# Replacements in a nanobody against ribosomal protein eS24

The starting design is a 122-residue nanobody (VHH) modelled against small ribosomal subunit protein eS24 from Thermoproteota.

Target sequence: MPADVLEMLRPKNAKKLNVDLGEGYEFYIVRDWYNPLIKRREIDAVILHVGKSTPSRMKLRIKVAEALGVDAKRVYIRKVLSEYGVGRSKVEIHVYDTPERALQFEPKHIIERNKLPEEMEE

Starting nanobody: QVQLVESGGGLVQAGGSLRLSCAASGSISSFNAVGWYRQAPGKQRELVAVIFSDGSRWYADSVEGRSTISSDNAKNTVYLQLSSLKPEDTAVYYCNAARRRDDLDYPGDEYWGQGTQVTVSS

Predicted complex (target, then binder):
């Protein structure tokens, strides 16, 4: 991919976060806010992955948690919206103060879609 | 700087009702979330109810079915109607509000009222 095309794809007014998704991936925070009433951080992000597949929800959950230095059970990937043919995805992420708070507030279908292998046996 | 002032607390018999008010010195519609916490003697503060800027609402299990949170934007006031009151509802009730000013406004703004006492006698 030519460097000028990559620059055009990068979001403006964003904070790059080092999320280890593999070679060819870049992760940018474009909205970041903490809701103190429900103890939840709300992140909108953009992933650049030209020529690479959209990261799975499970991989995102684990790797975002590692990048933020938090327990993966506190992190929930709500939406992954890929821009067809462009190699760019928009991601909505919730990070709760505790795993218990997440189970209290996150819709059940989101909890189910974010289950880690060990959580699936419970 | 926004001020939140609670009112409507007091002494009430079990089975009774109260309406708590949280008046804001600024526009209530500017907040992403407004809600109520309560703290009983010797207990940790717990979230009771929240109204979000999109009009959605959340209630703790302990008050589900016997409480209603609502807003009156013209009066810049949020209400918590409590009915079928129990001695266990005895607590100081605090109004709490949160606002995101920018897309990258982590952690954002948080405001608290001074609290209003609710005492439920048997």

Residues are numbered sequentially along each chain, not by an antibody scheme. The nanobody's CDR3 loop lies along a target strand, where its Asp103 and Asp105 form backbone hydrogen bonds with target Asp32. Binder Arg100, Leu104 and Tyr106 cover that strand from Val30 to Tyr34, and Asn32 of CDR1 rests on target Trp33.

In the target loop that follows, Pro36 meets binder Ala98 and Glu110, while Leu37 sits among binder Tyr37, Leu47, Val50 and Asn96. From CDR2, Phe52 touches target Ile38 and Trp58 reaches a target helix.

The structures and all effects on binding are computed predictions, not measurements. Each variant is made from, and compared with, the best design so far, called the parent.

## G35R

Does G35R help or hurt?

Result: It hurts predicted binding badly. Gly35 in CDR1 only grazes target Leu37, and with arginine there the nanobody has no reliable modelled position. A long, charged side chain probably cannot fit beside this hydrophobic leucine.

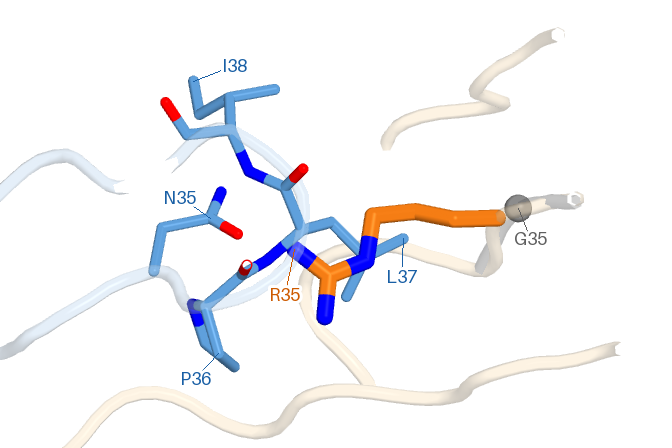
G35R laid onto the parent's pose, with the old residue gray, the new one orange, and target Asn35, Pro36, Leu37 and Ile38 blue. The close-ups each come from a single predicted structure, whose polar contacts are dashed; only those that persist from model to model count as bonds in the text.

## R100S/E110K

How does R100S/E110K change affinity for the target?

Result: It is predicted to lower it sharply. In the parent's CDR3, Arg100 lies against target Arg31 and Trp33, and Glu110 against target Pro36. The variant cannot be placed with confidence. Serine removes a like-charge pairing with Arg31 but offers little packing surface, while lysine reverses the charge at 110. Either could be responsible.

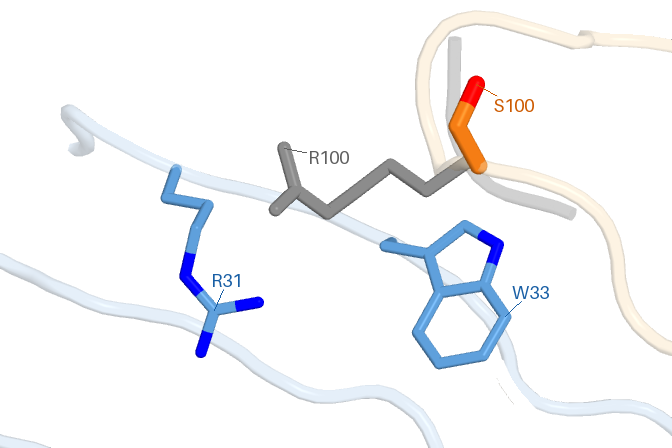
R100S laid onto the parent's pose, beside target Arg31 and Trp33.

## D105L/E110P

Hypothetically, would D105L/E110P make this nanobody worse at binding the target or better?

Result: Much worse, by prediction. Binder Asp105 pairs its backbone with target Asp32 and binder Glu110 rests on target Pro36, but the variant yields no dependable complex. Leucine removes a charge and proline restricts the backbone, so either might distort CDR3.

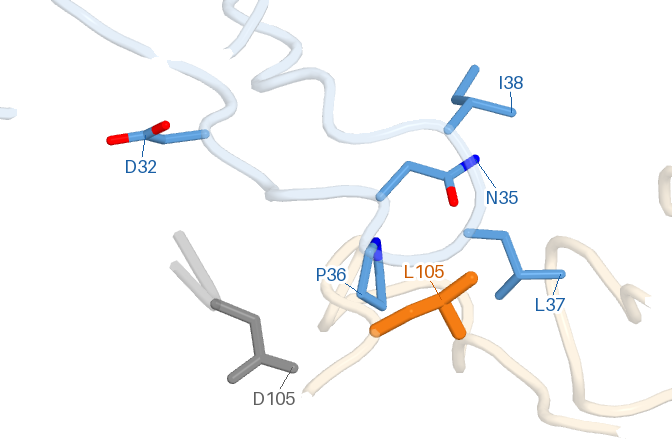
D105L laid onto the parent's pose, with target Asp32 and Asn35 through Ile38.

## W58A

Judge the W58A variant: does binding to the target drop?

Result: Yes, predicted binding drops. Trp58 in CDR2 lies against Gln104 and Phe105 of the target helix, and with alanine the pose becomes uncertain. A methyl group presumably cannot replace the broad ring that covers the phenylalanine.

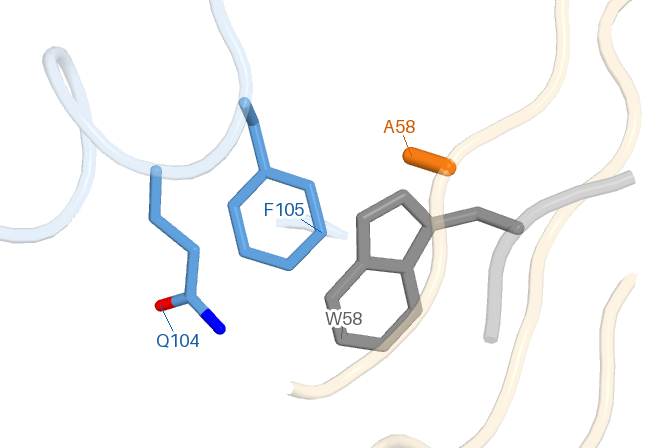
W58A beside target Gln104 and Phe105.

## R99Y

Should I prioritize R99Y when choosing which binders to make?

Result: No, deprioritize it; expected binding falls steeply. Arg99 in CDR3 only brushes target Trp33, yet the tyrosine variant has no trustworthy pose. That faint contact does not explain so large a loss.

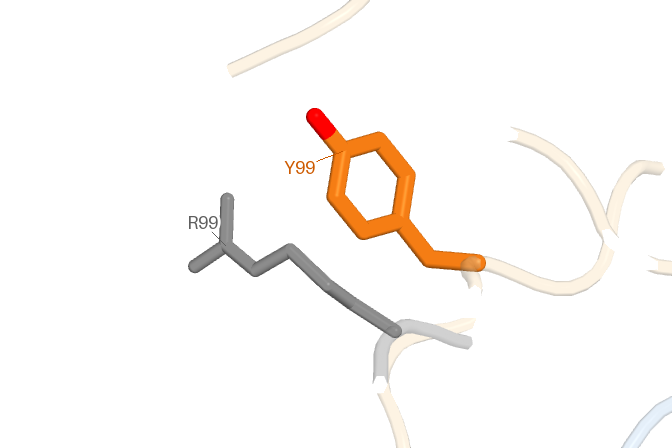
R99Y, with no target residue close enough to draw.

## G108V

Does G108V help or hurt?

Result: It hurts greatly in the prediction. Gly108 in CDR3 makes only light contact with target Trp33, and valine leaves the complex poorly defined. Glycine allows tight spacing and backbone angles that a branched residue resists, and the loop may need either.

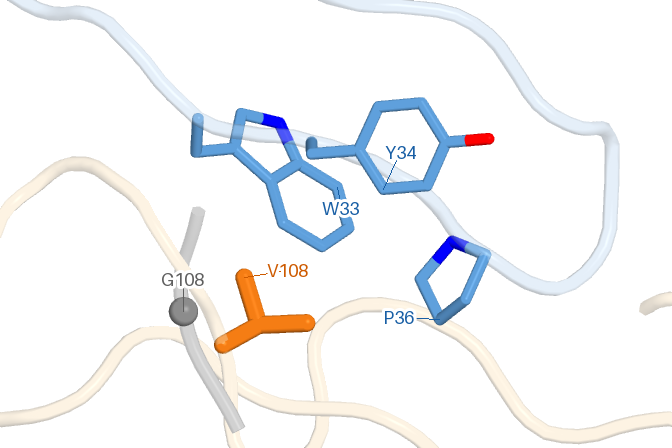
G108V near target Trp33, Tyr34 and Pro36.

## N32M/R100S

How does N32M/R100S change affinity for the target?

Result: Computed affinity falls a long way. Binder Asn32 and Arg100 both lean on target Trp33, and no clear pose emerges once they are replaced. Lengthening one side chain and shortening the other may spoil the fit around that ring, though their effects cannot be separated.

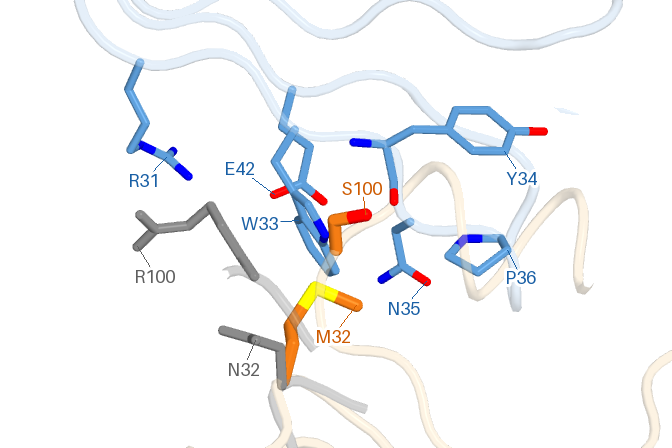
N32M/R100S laid onto the parent's pose, with target residues including Arg31, Trp33 and Glu42.

## G35L/R100K

Would G35L/R100K make this nanobody worse at binding or better?

Result: Far worse, as modelled. In the parent, Gly35 skims target Leu37 and Arg100 lies on target Arg31 and Trp33; the variant has no convincing placement. Lysine keeps the positive charge, so crowding at 35 is a plausible cause, in line with G35R, but R100K may contribute.

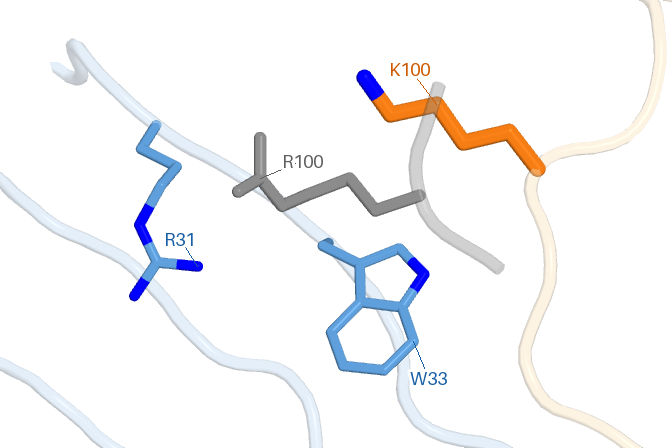
R100K laid onto the parent's pose, beside target Arg31 and Trp33.

## D103Q

Judge the D103Q variant: does binding drop?

Result: No, predicted binding holds about steady, and the parent stays. Asp103 in CDR3 rests against target Arg31 and shares a backbone hydrogen bond with target Asp32. Glutamine keeps only a faint contact with Asp32, while binder Leu104 gains packing on target Ala14. The changes may offset each other, and the aspartate side chain appears dispensable.

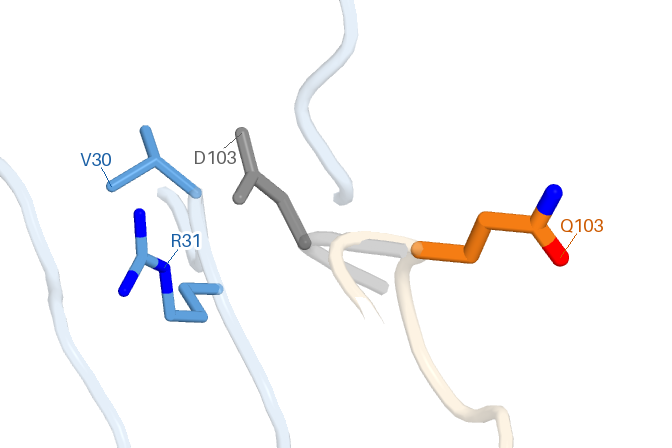
D103Q beside target Val30 and Arg31.

## D102G

Should I prioritize D102G?

Result: Yes, prioritize it; predicted binding rises, and this variant becomes the parent. Neither aspartate nor glycine at this CDR3 position has a consistent target contact, and neighbouring Asp103 loses its packing on target Arg31. The contacts do not explain the gain, though glycine might let the loop turn more easily.

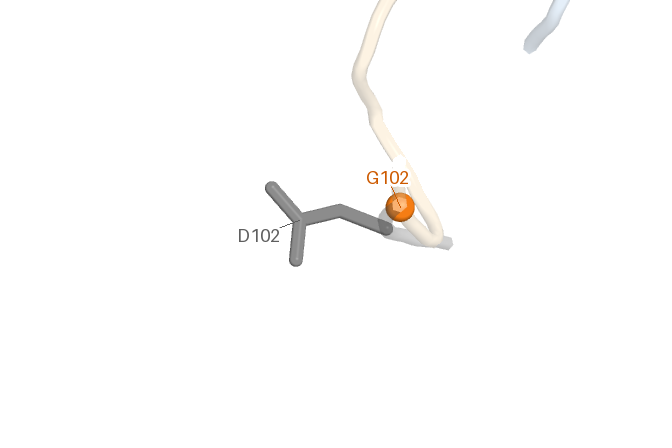
D102G, with no target residue near enough to show.

## V34I

Does V34I help or hurt?

Result: Neither, by prediction, so the D102G parent is kept. Valine and isoleucine at this CDR1 position both just reach target Leu37. The extra carbon preserves the hydrophobic, branched character and appears to add nothing to the interface.

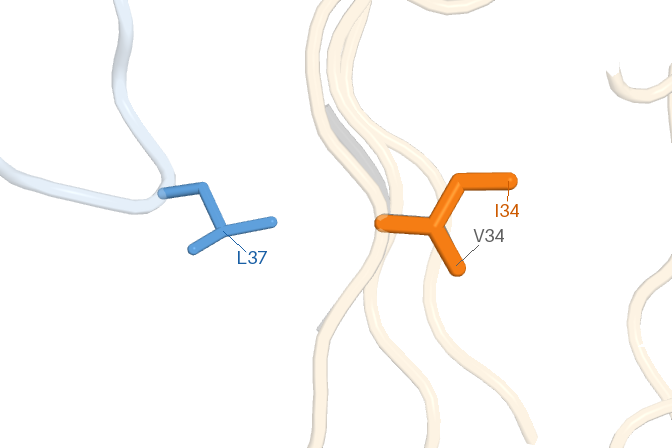
V34I near target Leu37.

## G108V on the D102G parent

How does G108V change affinity with Gly102 in place?

Result: It is expected to lower it greatly. Binder Gly108 now grazes target Tyr34, and valine again leaves no reliable pose. Any freedom added at 102 apparently cannot make up for losing glycine at 108.

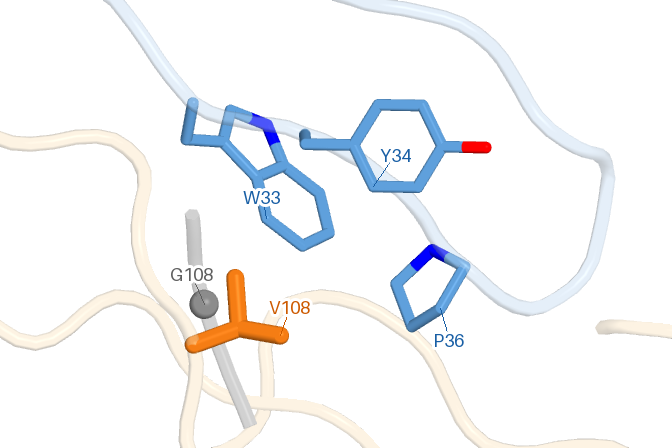
G108V with target Trp33, Tyr34 and Pro36.

## P107E

Hypothetically, would P107E make binding worse or better?

Result: Far better, as computed, and the parent becomes D102G/P107E. Pro107 in CDR3 sits against target Tyr34, whereas glutamate only brushes Trp33 and Tyr34. Next door, however, binder Tyr106 gains a backbone-to-backbone hydrogen bond with target Tyr34. Removing proline's rigid ring may let the loop align with the target strand. The glutamate forms no salt bridge with the target, so backbone shape seems a likelier explanation than charge.

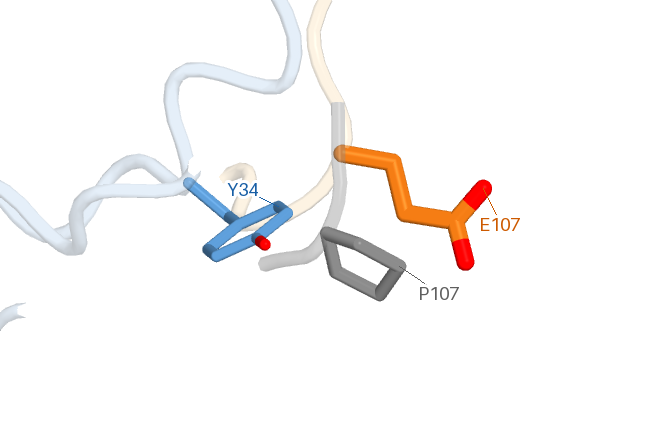
P107E beside target Tyr34.

## R100K/L104V

Judge the R100K/L104V variant: does binding drop?

Result: Yes, modelled binding drops. Like arginine, binder Lys100 rests on target Trp33 close to the positive Arg31. Binder Leu104 spans target Ala14, Ile29, Val30 and Arg31, but the shorter valine reaches only Val30. Binder Asp105 regains a backbone bond with target Asp32, which does not rescue the variant. Lost hydrophobic packing is a likely cause, although neither replacement is tested alone.

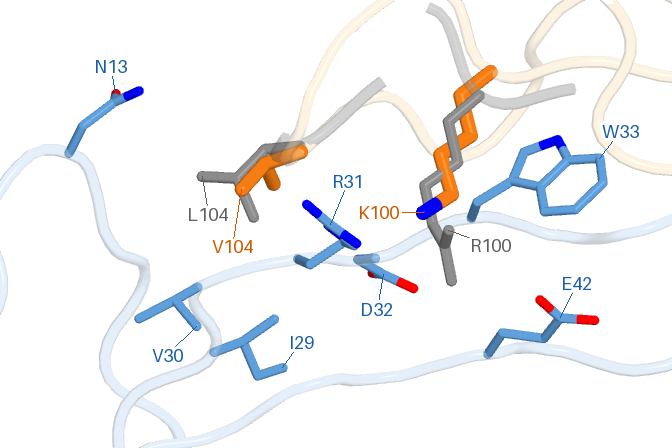
R100K/L104V with target Asn13, Ile29 through Trp33, and Glu42.

## A33M/F52T

Should A33M/F52T be a priority when choosing binders to make?

Result: No; predicted binding falls heavily. Ala33 in CDR1 lightly touches target Asn35 and Leu37, and Phe52 in CDR2 covers target Ile38. The variant's position on the target is unresolved. Methionine could crowd the target loop, the small, polar threonine could leave Ile38 uncovered, or both.

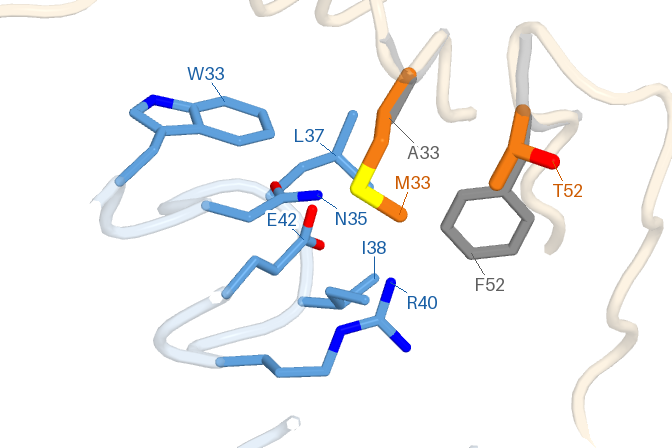
A33M/F52T laid onto the parent's pose, with target residues including Asn35, Leu37 and Ile38.

## R100F

Does R100F help or hurt?

Result: It hurts predicted binding. Phenylalanine keeps the contact with target Trp33 and packs against target Arg31 without arginine's like charge, and binder Arg99 gains a backbone hydrogen bond to Trp33. These changes look favorable and do not account for the loss. One possibility is that a positive side chain better suits the nearby target Glu42.

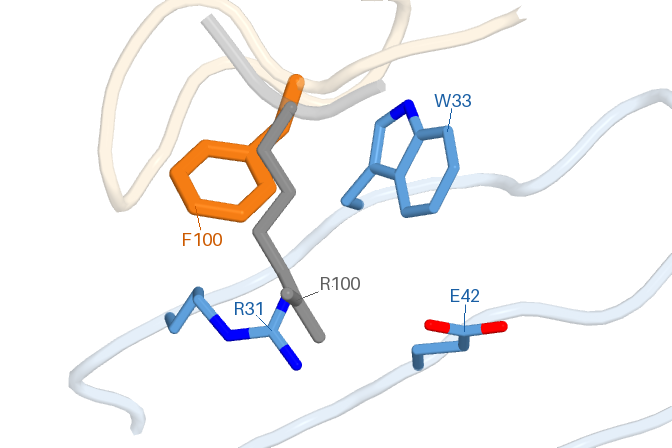
R100F with target Arg31, Trp33 and Glu42.

## G108N

How does G108N change affinity for the target?

Result: It lowers predicted affinity sharply. Where glycine skims target Trp33, asparagine hydrogen-bonds to the backbone of target Tyr34 and rests on Pro36. Elsewhere, binder Leu47 loses its packing on target Leu37, binder Ala98 comes off target Trp33, and binder Trp58 loses a hydrogen bond to the backbone of target Gln104. Taken with G108V, this suggests that a side chain here disturbs how the whole nanobody sits.

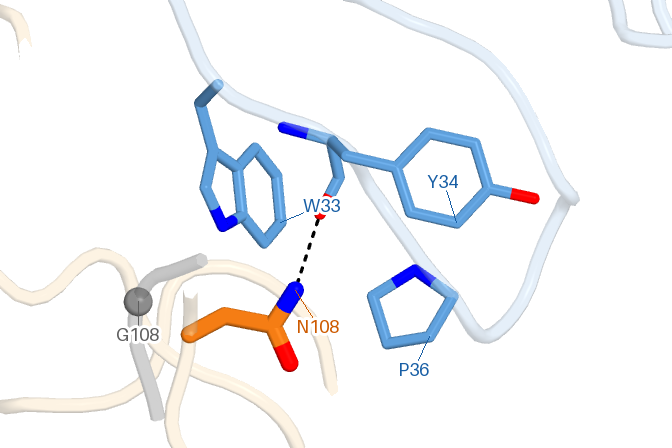
G108N beside target Trp33, Tyr34 and Pro36.

## V34I/D103G

Would V34I/D103G make this nanobody worse at binding or better?

Result: Better, by prediction, and both replacements are carried forward. Binder residue 34 still only grazes target Leu37. In this parent, Asp103 packs against target Arg31 and forms a salt bridge with it; glycine gives up both but keeps the backbone bond with target Asp32. Binder Leu104 also leaves Arg31. In exchange, binder Arg100 gains a salt bridge with target Asp44, and binder Tyr106 a backbone bond with target Asp32. Since V34I alone is neutral on an earlier parent, flexibility at 103 is the likelier cause, though D103G is not tested separately.

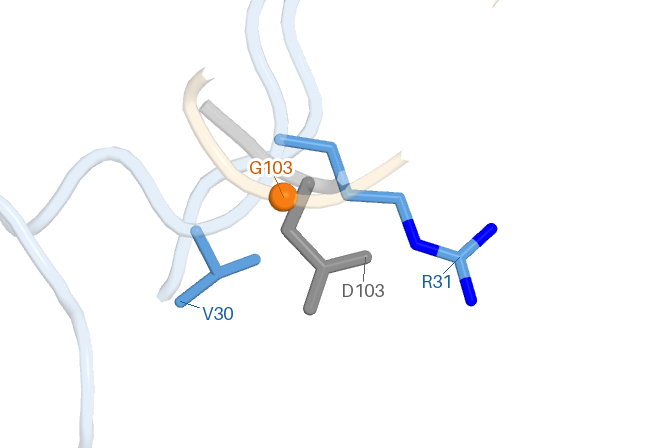
D103G beside target Val30 and Arg31.

## The final design

The best design overall is V34I/D102G/D103G/P107E. Its interface is modelled with confidence, and it is predicted to bind far better than the start.

Final sequence: QVQLVESGGGLVQAGGSLRLSCAASGSISSFNAIGWYRQAPGKQRELVAVIFSDGSRWYADSVEGRSTISSDNAKNTVYLQLSSLKPEDTAVYYCNAARRRGGLDYEGDEYWGQGTQVTVSS

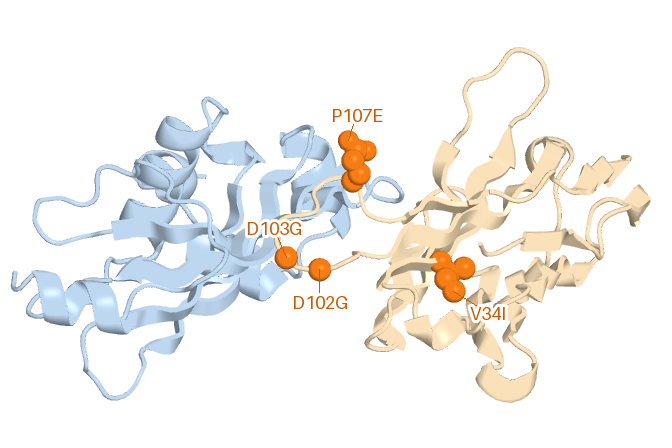
The whole final complex, with the target pale blue, the binder pale orange, and side chains that differ from the start as orange spheres.

## What this target wants from a binder

Along the target strand, the predictions favor a CDR3 that pairs backbone to backbone: binder Gly103 with target Asp32, and binder Tyr106 with target Asp32 and Tyr34. Glycines at 102 and 103 and glutamate in place of proline at 107 accompany the gains, probably by letting the loop settle. Binder position 104 appears to need leucine's hydrophobic reach, which covers target Ala14, Lys15, Ile29 and Val30. Arginine is favored at 100, where it lies on target Trp33 and forms salt bridges with Glu42 and Asp44 despite the nearby Arg31.

At the target loop and helix, the favored design offers mostly hydrophobic and aromatic side chains. Binder Tyr37, Leu47, Val50 and Asn96 surround target Leu37, with Tyr37 also bonding to its backbone, although no variant tests these positions. Binder Phe52 covers target Ile38 and Phe105, and binder Trp58 rests on Phe105 while bonding to the backbone of Gln104.

The predictions argue against adding side chains at binder Gly35 or Gly108, shrinking Trp58, or putting aromatic rings in place of Arg99 or Arg100. Replacements at binder 32, 33, 52, 104, 105 and 110 also fare poorly, but only in pairs, so their individual costs remain uncertain.